# A nanobody against a Bacillales dehydrogenase

The target, a Bacillales dehydrogenase or one domain of it: MTLKWKIENSIFDSLFEADVWADSIANEMYAKLYDGYDTCDYKIAYGLAFRLAAIEEFRVITDNSIEDRYKVWVMPSTKGRIFQ

The starting nanobody: QVQLQESGGGLVQAGGSLRLSCTTSGFISRNTFISWFRQAPGEEREFVGAIFLRDDRADYADSVKGRFTISRDNAKNTFYLQMNSLKTEDTAVYYCARLKFGNGEPLDYVWGQGTQVTVSS

Predicted starting complex, target first:
């Protein structure tokens, strides 16, 4: 199956702005507009990963194999009722 | 398996200082974020600050910037949150968390149990 990606290069100076942005991205991913987000801003990536981890329906997968590229994507969780 | 344990919480007067510790077991990689969050009763958990271990860069929420500092002890798997100029608004349970980005791996994500900080006027 092919994942749908949103790729951005914006970097926020403020943690507050990055966090607000991460919230909007998490909402769009919950609505299934795309499956993965690729960013160069670790603040967005960090905030997004934490938000997605709290969603029971999602299994969160990450990649930072390339320096300053943070990929966060979701797959359906088969155990969506328990956080560990 | 990595576990996190916070310590150092307590009662302190406004204007005072307190240092929290977050001790980890197991392997900590350079692709790891160590972060601090806090939660006051009836409120959502709030980000305080984090350190990215790849280059030891730290970033902080605006509400604590200039007052709080994150550091680590490389000889021990211990991370610190130094809290200065404390305000009653800083009263909360403080959590440390570890988030590790991988190479196409499931998110590695662990919370500590929390430590209470109470700032009296």
């Amino acid at each position: 199956m092919t994942l749908k990606w949103k790729i951005e290069n914006s970097i926020f100076d403020s943690l507050f702005e990055a966090d607000v942005w991460a919230d909007s991205i998490a909402n769009e991913m919950y609505a299934k507009l795309y499956d993965g987000y690729d960013t160069c801003d670790y603040k967005i990536a960090y905030g997004l990963a934490f938000r997605l981890a709290a969603i029971e329906e999602f299994r969160v997968i990450t990649d930072n194999s390339i320096e300053d590229r943070y990929k966060v994507w979701v797959m359906p969780s088969t155990k969506g009722r328990i956080f560990q | 398996q990595v576990q996190l344990q916070e310590s150092g919480g307590g009662l302190v007067q406004a204007g005072g200082s307190l240092r929290l510790s977050c001790t980890t077991s197991g392997f900590i990689s350079r692709n790891t974020f160590i972060s601090w969050f806090r939660q006051a009763p009836g409120e959502e958990r709030e980000f305080v600050g984090a350190i990215f271990l790849r280059d030891d860069r730290a970033d902080y929420a605006d509400s604590v910037k200039g007052r709080f500092t994150i550091s680590r002890d490389n000889a021990k798997n211990t991370f610190y949150l130094q809290m200065n100029s404390l305000k009653t608004e800083d009263t909360a349970v403080y959590y440390c968390a570890r988030l590790k980005f991988g190479n196409g791996e499931p998110l590695d994500y662990v919370w500590g149990q929390g430590t209470q900080v109470t700032v009296s006027s």

The target site combined a helical face, bearing Tyr42, Tyr46, Ala49, Phe50 and Ala53, with a strand edge running from Val60 to Asp63. The binder's CDR1, CDR2 and framework met the helical face, while its CDR3 loop spanned both surfaces.

Every structure and outcome here was predicted by computer, with nothing measured in a laboratory. Each round edited the running best, and only improvements were carried forward.

## CDR3 between helix and strand

In round 1, the Gly102→Thr variant was predicted to bind far more weakly than the starting design. Threonine kept glycine's backbone hydrogen bonds to target Thr62 and Asn64 and added bonds to Thr62 and Asp63, while binder Trp111 lost target Phe50. These contacts did not readily explain so large a loss.

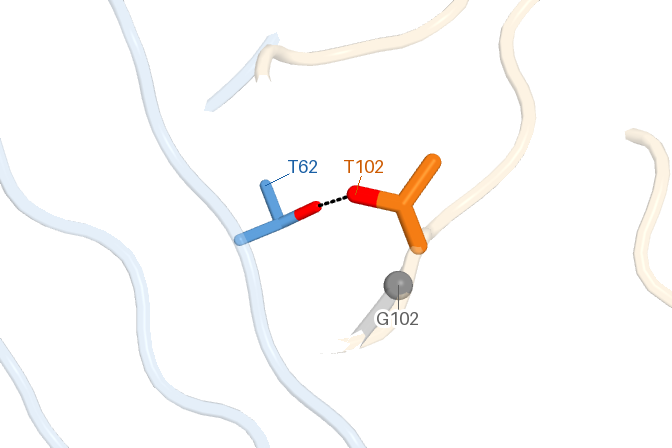
Gly102→Thr beside target Thr62, with the old side chain gray, the new one orange and target residues blue. In every panel, a dashed line is a polar contact in that particular model; the text counts only contacts that most of the models share.

With Phe101→Asn and Tyr109→Met in round 2, the modelled binder appeared to bind far less tightly. Phe101 had nestled among target Ala45, Ala49, Thr62, Asn64, Tyr70 and Val72, and Tyr109 against target Ala53. The variant could not be placed reliably. A small amide would plausibly fill that largely nonpolar pocket poorly, but neither edit was isolated.

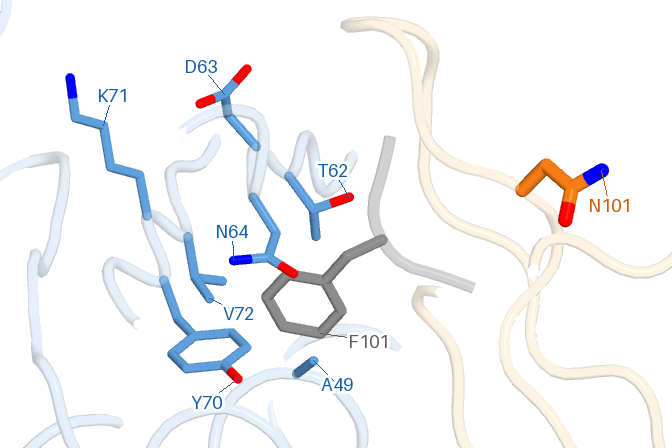
Phe101→Asn, overlaid on the earlier pose, among target Ala49, Thr62, Tyr70 and Val72.

The prediction for Leu99→Tyr in round 3 was a large loss in affinity. Leucine had fitted against target Tyr46, Ala49 and Phe50, whereas the tyrosine variant found no convincing position. The space probably could not accept a longer, rigid ring.

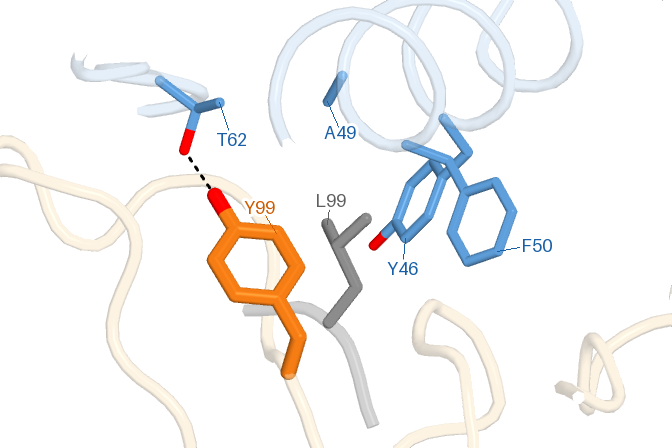
Leu99→Tyr beside target Tyr46, Ala49 and Phe50.

Round 4's Glu105→Gly variant was dropped, as it was expected to bind much worse. Glutamate had bonded to target Thr62 backbone to backbone, and the variant's placement was uncertain. Glycine can make the same bond, so added loop flexibility was a possible cause.

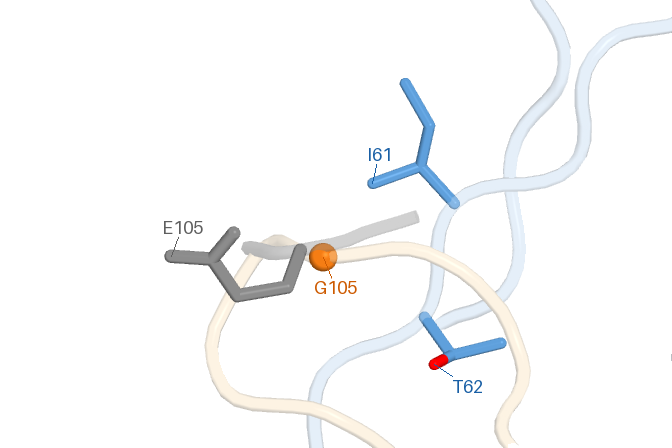
Glu105→Gly beside target Ile61 and Thr62.

Predicted binding fell steeply with Leu107→Tyr in round 5. Leucine had touched target Ala49, Val60 and Thr62 while pairing its backbone with Val60. No dependable complex emerged with tyrosine, whose bulk may have crowded the junction of helix and strand.

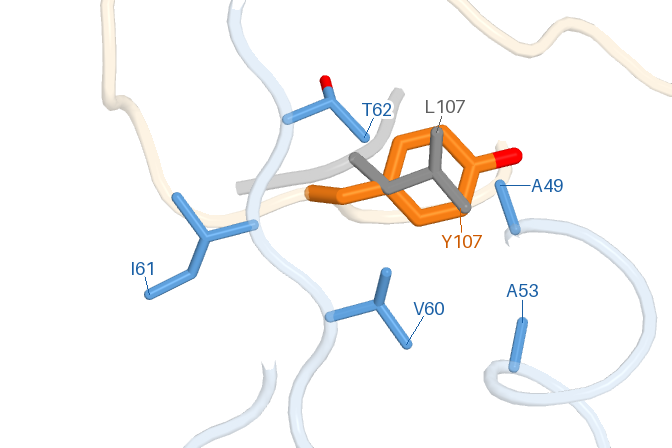
Leu107→Tyr among target Ala49, Ala53, Val60 and Thr62.

## The aromatic face and the neighbouring loop

Against the running best, round 6's Phe33→Arg variant was computed to bind far more weakly. In CDR1, Phe33 had rested against target Tyr42 and Tyr46. Arginine left the arrangement unresolved, perhaps because a long, charged chain was hard to accommodate there.

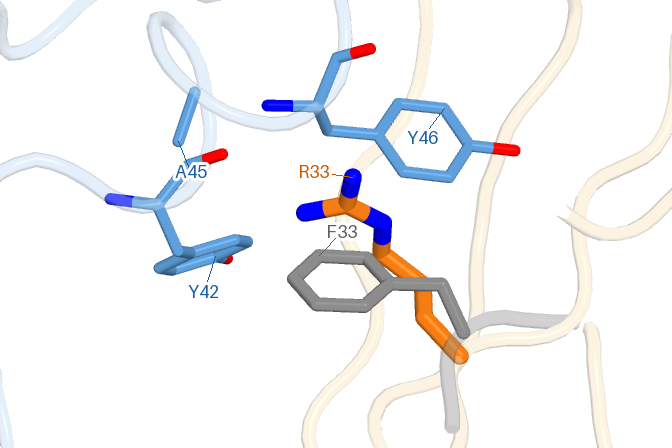
Phe33→Arg, overlaid on the earlier pose, near target Tyr42 and Tyr46.

With Gly104→Ile in round 7, the binder was predicted to hold much less tightly. Glycine's backbone had hydrogen-bonded to target Thr62 and Asp63, but the variant's contacts could not be assigned. Isoleucine branches close to the backbone and may have disfavored the loop's shape.

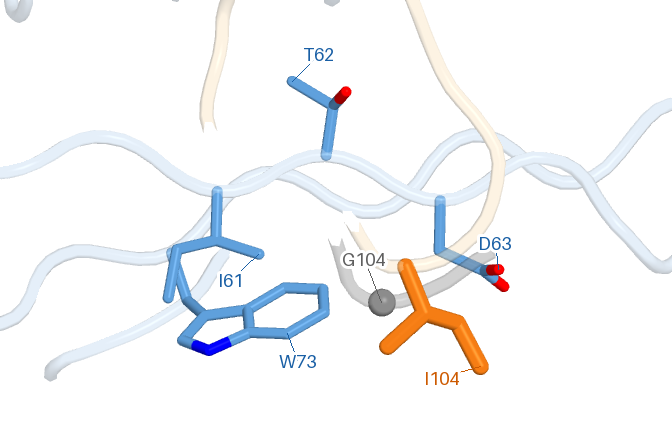
Gly104→Ile beside target Thr62, Asp63 and Trp73.

For Asp59→Val with Phe101→Val in round 8, the modelled result was a large loss in affinity. Asp59 of CDR2 had leaned on target Leu15, and Phe101 had filled its pocket. No trustworthy arrangement remained. Valine probably lacked the ring's reach, although either edit could have been responsible.

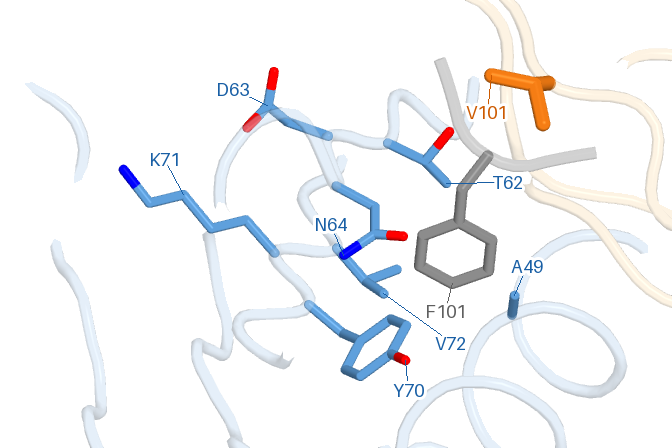
Phe101→Val, overlaid on the earlier pose, among target Ala49, Tyr70 and Val72.

Round 9's Ala97→Arg variant was discarded, with far worse predicted binding. Alanine, at the base of CDR3, had sat against target Phe50. The variant had no clear binding position, plausibly because a large, charged group had replaced a snug methyl.

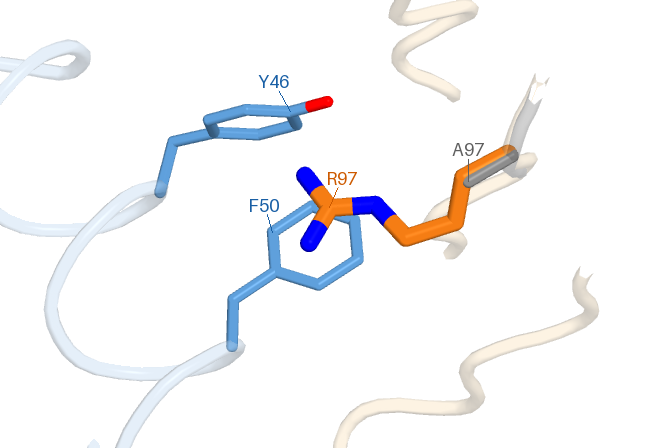
Ala97→Arg, overlaid on the earlier pose, near target Tyr46 and Phe50.

Predicted binding rose with Phe33→Ser in round 10, and this variant became the running best. Phenylalanine had contacted target Tyr42 and Tyr46, whereas serine touched only Tyr46. Together with the arginine result, this suggested that a small residue let CDR1 settle more comfortably against the target's rings.

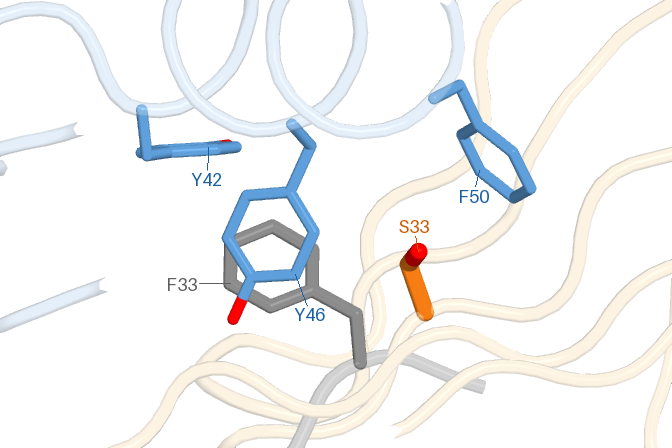
Phe33→Ser beside target Tyr42, Tyr46 and Phe50.

## Along the strand edge

Round 11's variant, Gly104→Pro with Tyr109→Leu, was predicted to bind tighter than the running best, and both edits were kept. Proline exchanged glycine's hydrogen bonds for packing against target Asp63 and Trp73, while residue 109 switched from target Ala53 to Phe50. Binder Leu107 left target Ala49 and Thr62 for Ala53, and binder Asp59 lost a hydrogen bond to the backbone of target Leu15. Unlike isoleucine, proline may have fixed a suitable turn, and leucine may have suited the Phe50 ring, but their contributions could not be separated.

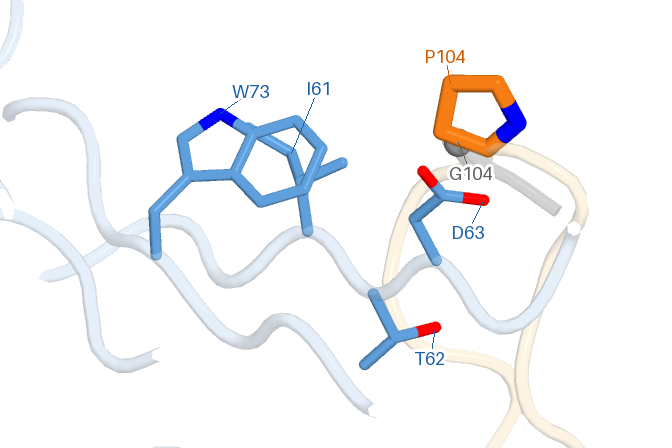
Gly104→Pro beside target Thr62, Asp63 and Trp73.

With Arg54→Gly and Leu107→Ser in round 12, the modelled binder appeared to hold far less tightly. Arg54 in CDR2 had lain against target Tyr42, formed a salt bridge with Asp68 and hydrogen-bonded to Tyr70. Leu107 had engaged target Ala53 and Val60. Neither replacement kept a stable contact, and binder residues 102 to 104 each lost an interaction. New packing of binder Asp62 on target Phe16 and binder Leu109 on target Ala53 apparently could not compensate. Either edit might have dominated.

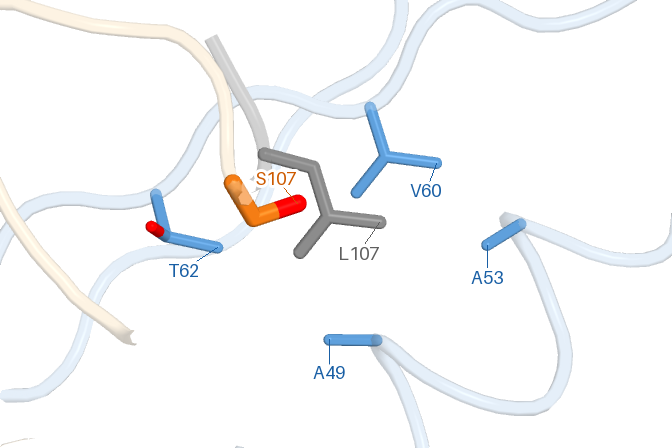
Leu107→Ser among target Ala49, Ala53, Val60 and Thr62.

The prediction for Phe101→Gln with Glu105→Tyr in round 13 was a large loss in affinity. The original residues had supplied the pocket-filling ring and a backbone bond to target Thr62; the variant could not be positioned with confidence. All three replacements of Phe101 had fared badly, suggesting that the ring mattered, though each came with a second edit.

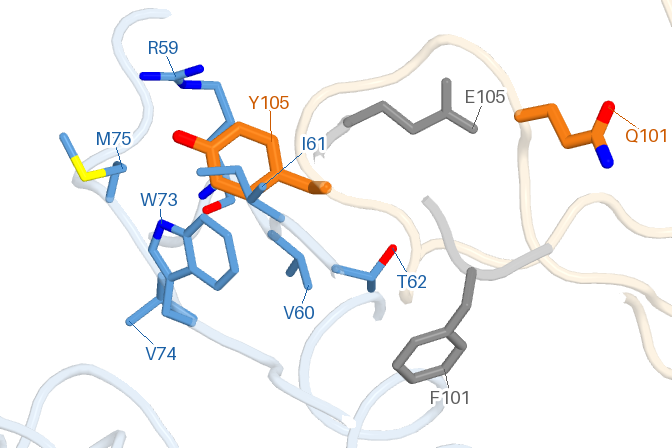
Phe101→Gln and Glu105→Tyr, overlaid on the earlier pose, near target Val60, Ile61, Thr62 and Trp73.

Round 14's Glu105→Ser variant was expected to bind better and became the running best. Both residues made the same backbone bond to target Thr62, so contacts did not explain the gain. Serine may have shed an unhelpful charge without becoming as flexible as glycine.

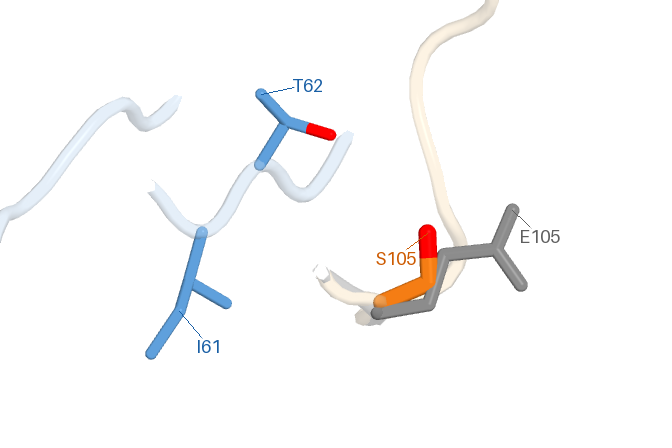
Glu105→Ser beside target Ile61 and Thr62.

## Contacts across the three binding loops

Computed binding went down in round 15 with the reversions Ser33→Phe and Pro104→Gly. Phenylalanine regained target Tyr42, and glycine its bonds to target Thr62 and Asp63. Earlier contacts of binder Ser35 and Leu107 also returned. However, binder Asn31 and Phe52 lost target Tyr46, and Ser35 lost target Phe50. The serine and proline pair seemed to support a better fit on the helix.

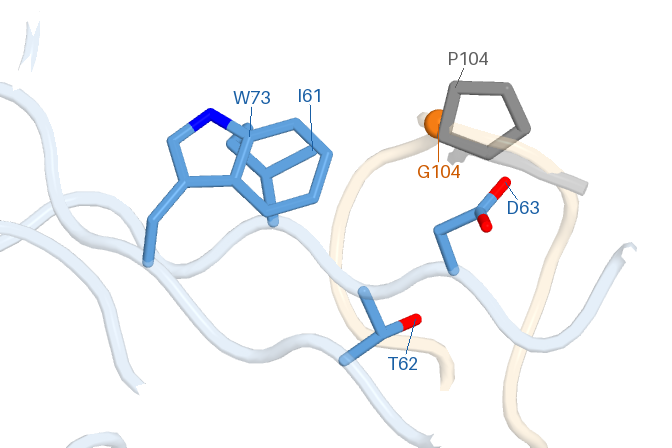
Pro104→Gly beside target Thr62, Asp63 and Trp73.

Round 16's Pro106→Val variant and the running best were predicted to bind about equally, so proline stayed. Proline only grazed target Val60 and Ile61, and valine brushed those and Arg59. This CDR3 side chain probably contributed little to the interface.

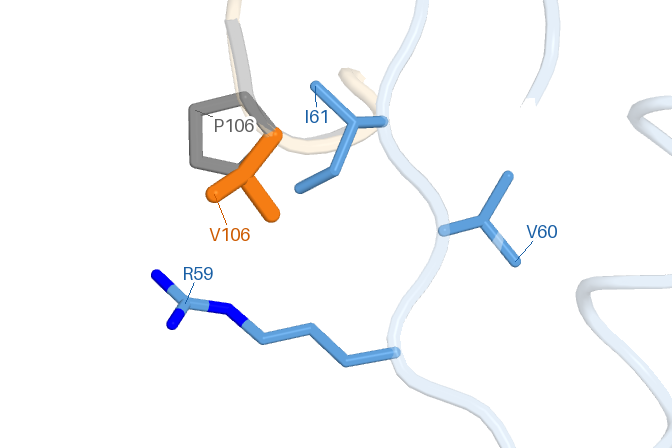
Pro106→Val near target Arg59, Val60 and Ile61.

With Ser33→Phe and Pro104→Tyr in round 17, the binder was expected to bind less tightly. Phenylalanine reached target Tyr42 and Phe50 as well as Tyr46. Tyrosine kept proline's contact with target Asp63, added Trp73 and made backbone bonds to Thr62 and Asp63. Binder Ser105 and Leu107 also gained contacts, but binder Arg54 and Asp55 lost interactions with target Tyr42, and binder Leu99 with target Ala49. Together, the larger rings may have gained local contact at the expense of the overall fit.

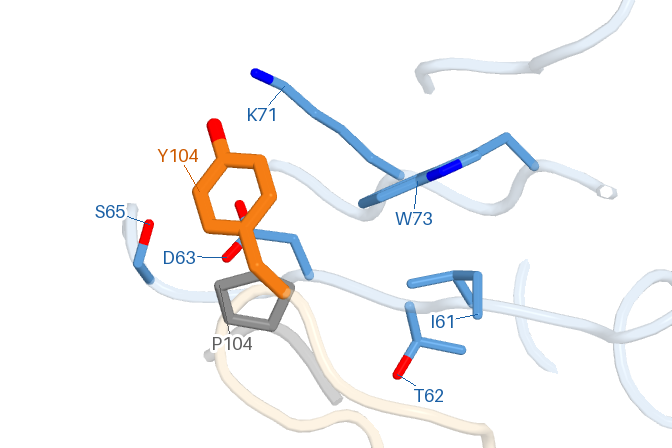
Pro104→Tyr beside target Thr62, Asp63 and Trp73.

For Leu99→Asp in round 18, the computed result was a large loss in affinity. Leucine's contacts with target Tyr46, Ala49 and Phe50 gave way to an ill-defined complex. Burying a carboxylate is costly, and since tyrosine had also fared badly, this site appeared to select for both size and nonpolar character.

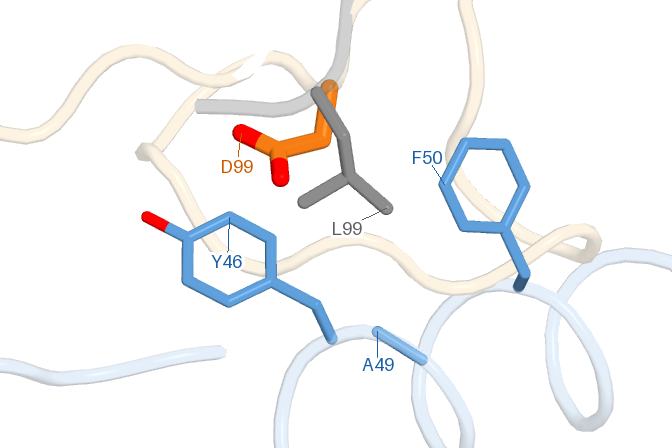
Leu99→Asp, overlaid on the earlier pose, beside target Tyr46, Ala49 and Phe50.

Round 19's variant, Arg57→Lys with Gly102→Ser, was set aside, as it was predicted to bind worse. Arg57 in CDR2 had hydrogen-bonded to the backbone of target Asp13, despite the like charge of target Lys43 nearby. Its replacement only skimmed target Asp13 and Tyr42. Ser102 kept the backbone bond to target Asn64 but traded Thr62 for Ser65. Binder Leu99 and Asn103 lost target Ala49 and Ser65, respectively. Either a loosened CDR2 or a shifted CDR3 could have accounted for the decline.

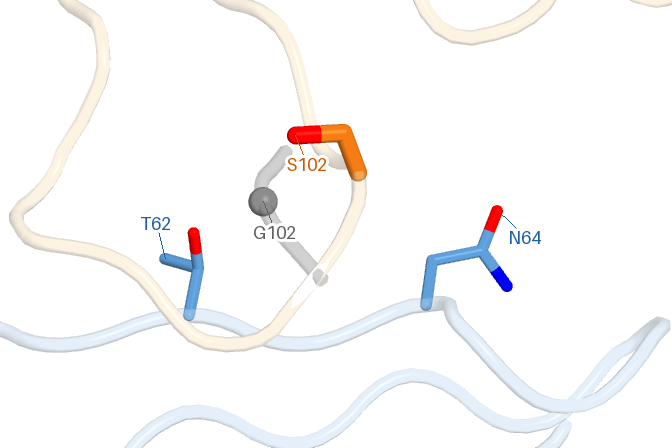
Gly102→Ser beside target Thr62 and Asn64.

## The interface as a whole

The overall best came from round 14 and carried Phe33→Ser, Gly104→Pro, Glu105→Ser and Tyr109→Leu. Its complex was modelled with confidence, and it was predicted to bind far better than the start.

Its sequence: QVQLQESGGGLVQAGGSLRLSCTTSGFISRNTSISWFRQAPGEEREFVGAIFLRDDRADYADSVKGRFTISRDNAKNTFYLQMNSLKTEDTAVYYCARLKFGNPSPLDLVWGQGTQVTVSS

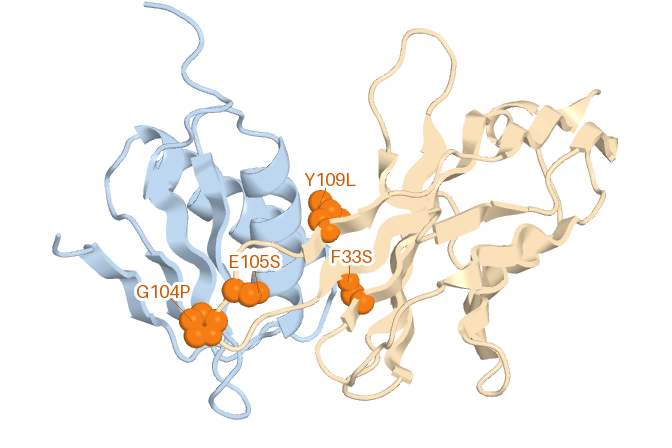
The final complex, with the target pale blue, the binder pale orange and side chains that differ from the start as orange spheres.

The predictions favored a closely fitted nonpolar centre on the binder: small Ala97 against target Phe50, medium-sized Leu99 on the helix, aromatic Phe101 between helix and strands, and Leu107 against target Ala53 and Val60. Binder Phe37, Leu109 and Trp111 completed the cover over target Phe50.

Along the strand edge, they favored backbone hydrogen bonds from binder Gly102, Ser105 and Leu107, with Pro104 supported only in combination with other edits. Small Ser33 suited target Tyr46. Binder Arg54 and Arg57 supplied polar contacts, though neither was tested alone, and position 106 accepted proline or valine.

The predictions disfavored arginine at binder positions 33 and 97, aspartate at 99, tyrosine at 99 and 107, threonine at 102, isoleucine at 104, glycine at 105, and every variant lacking Phe101. Extra contacts alone were no guarantee of better predicted binding.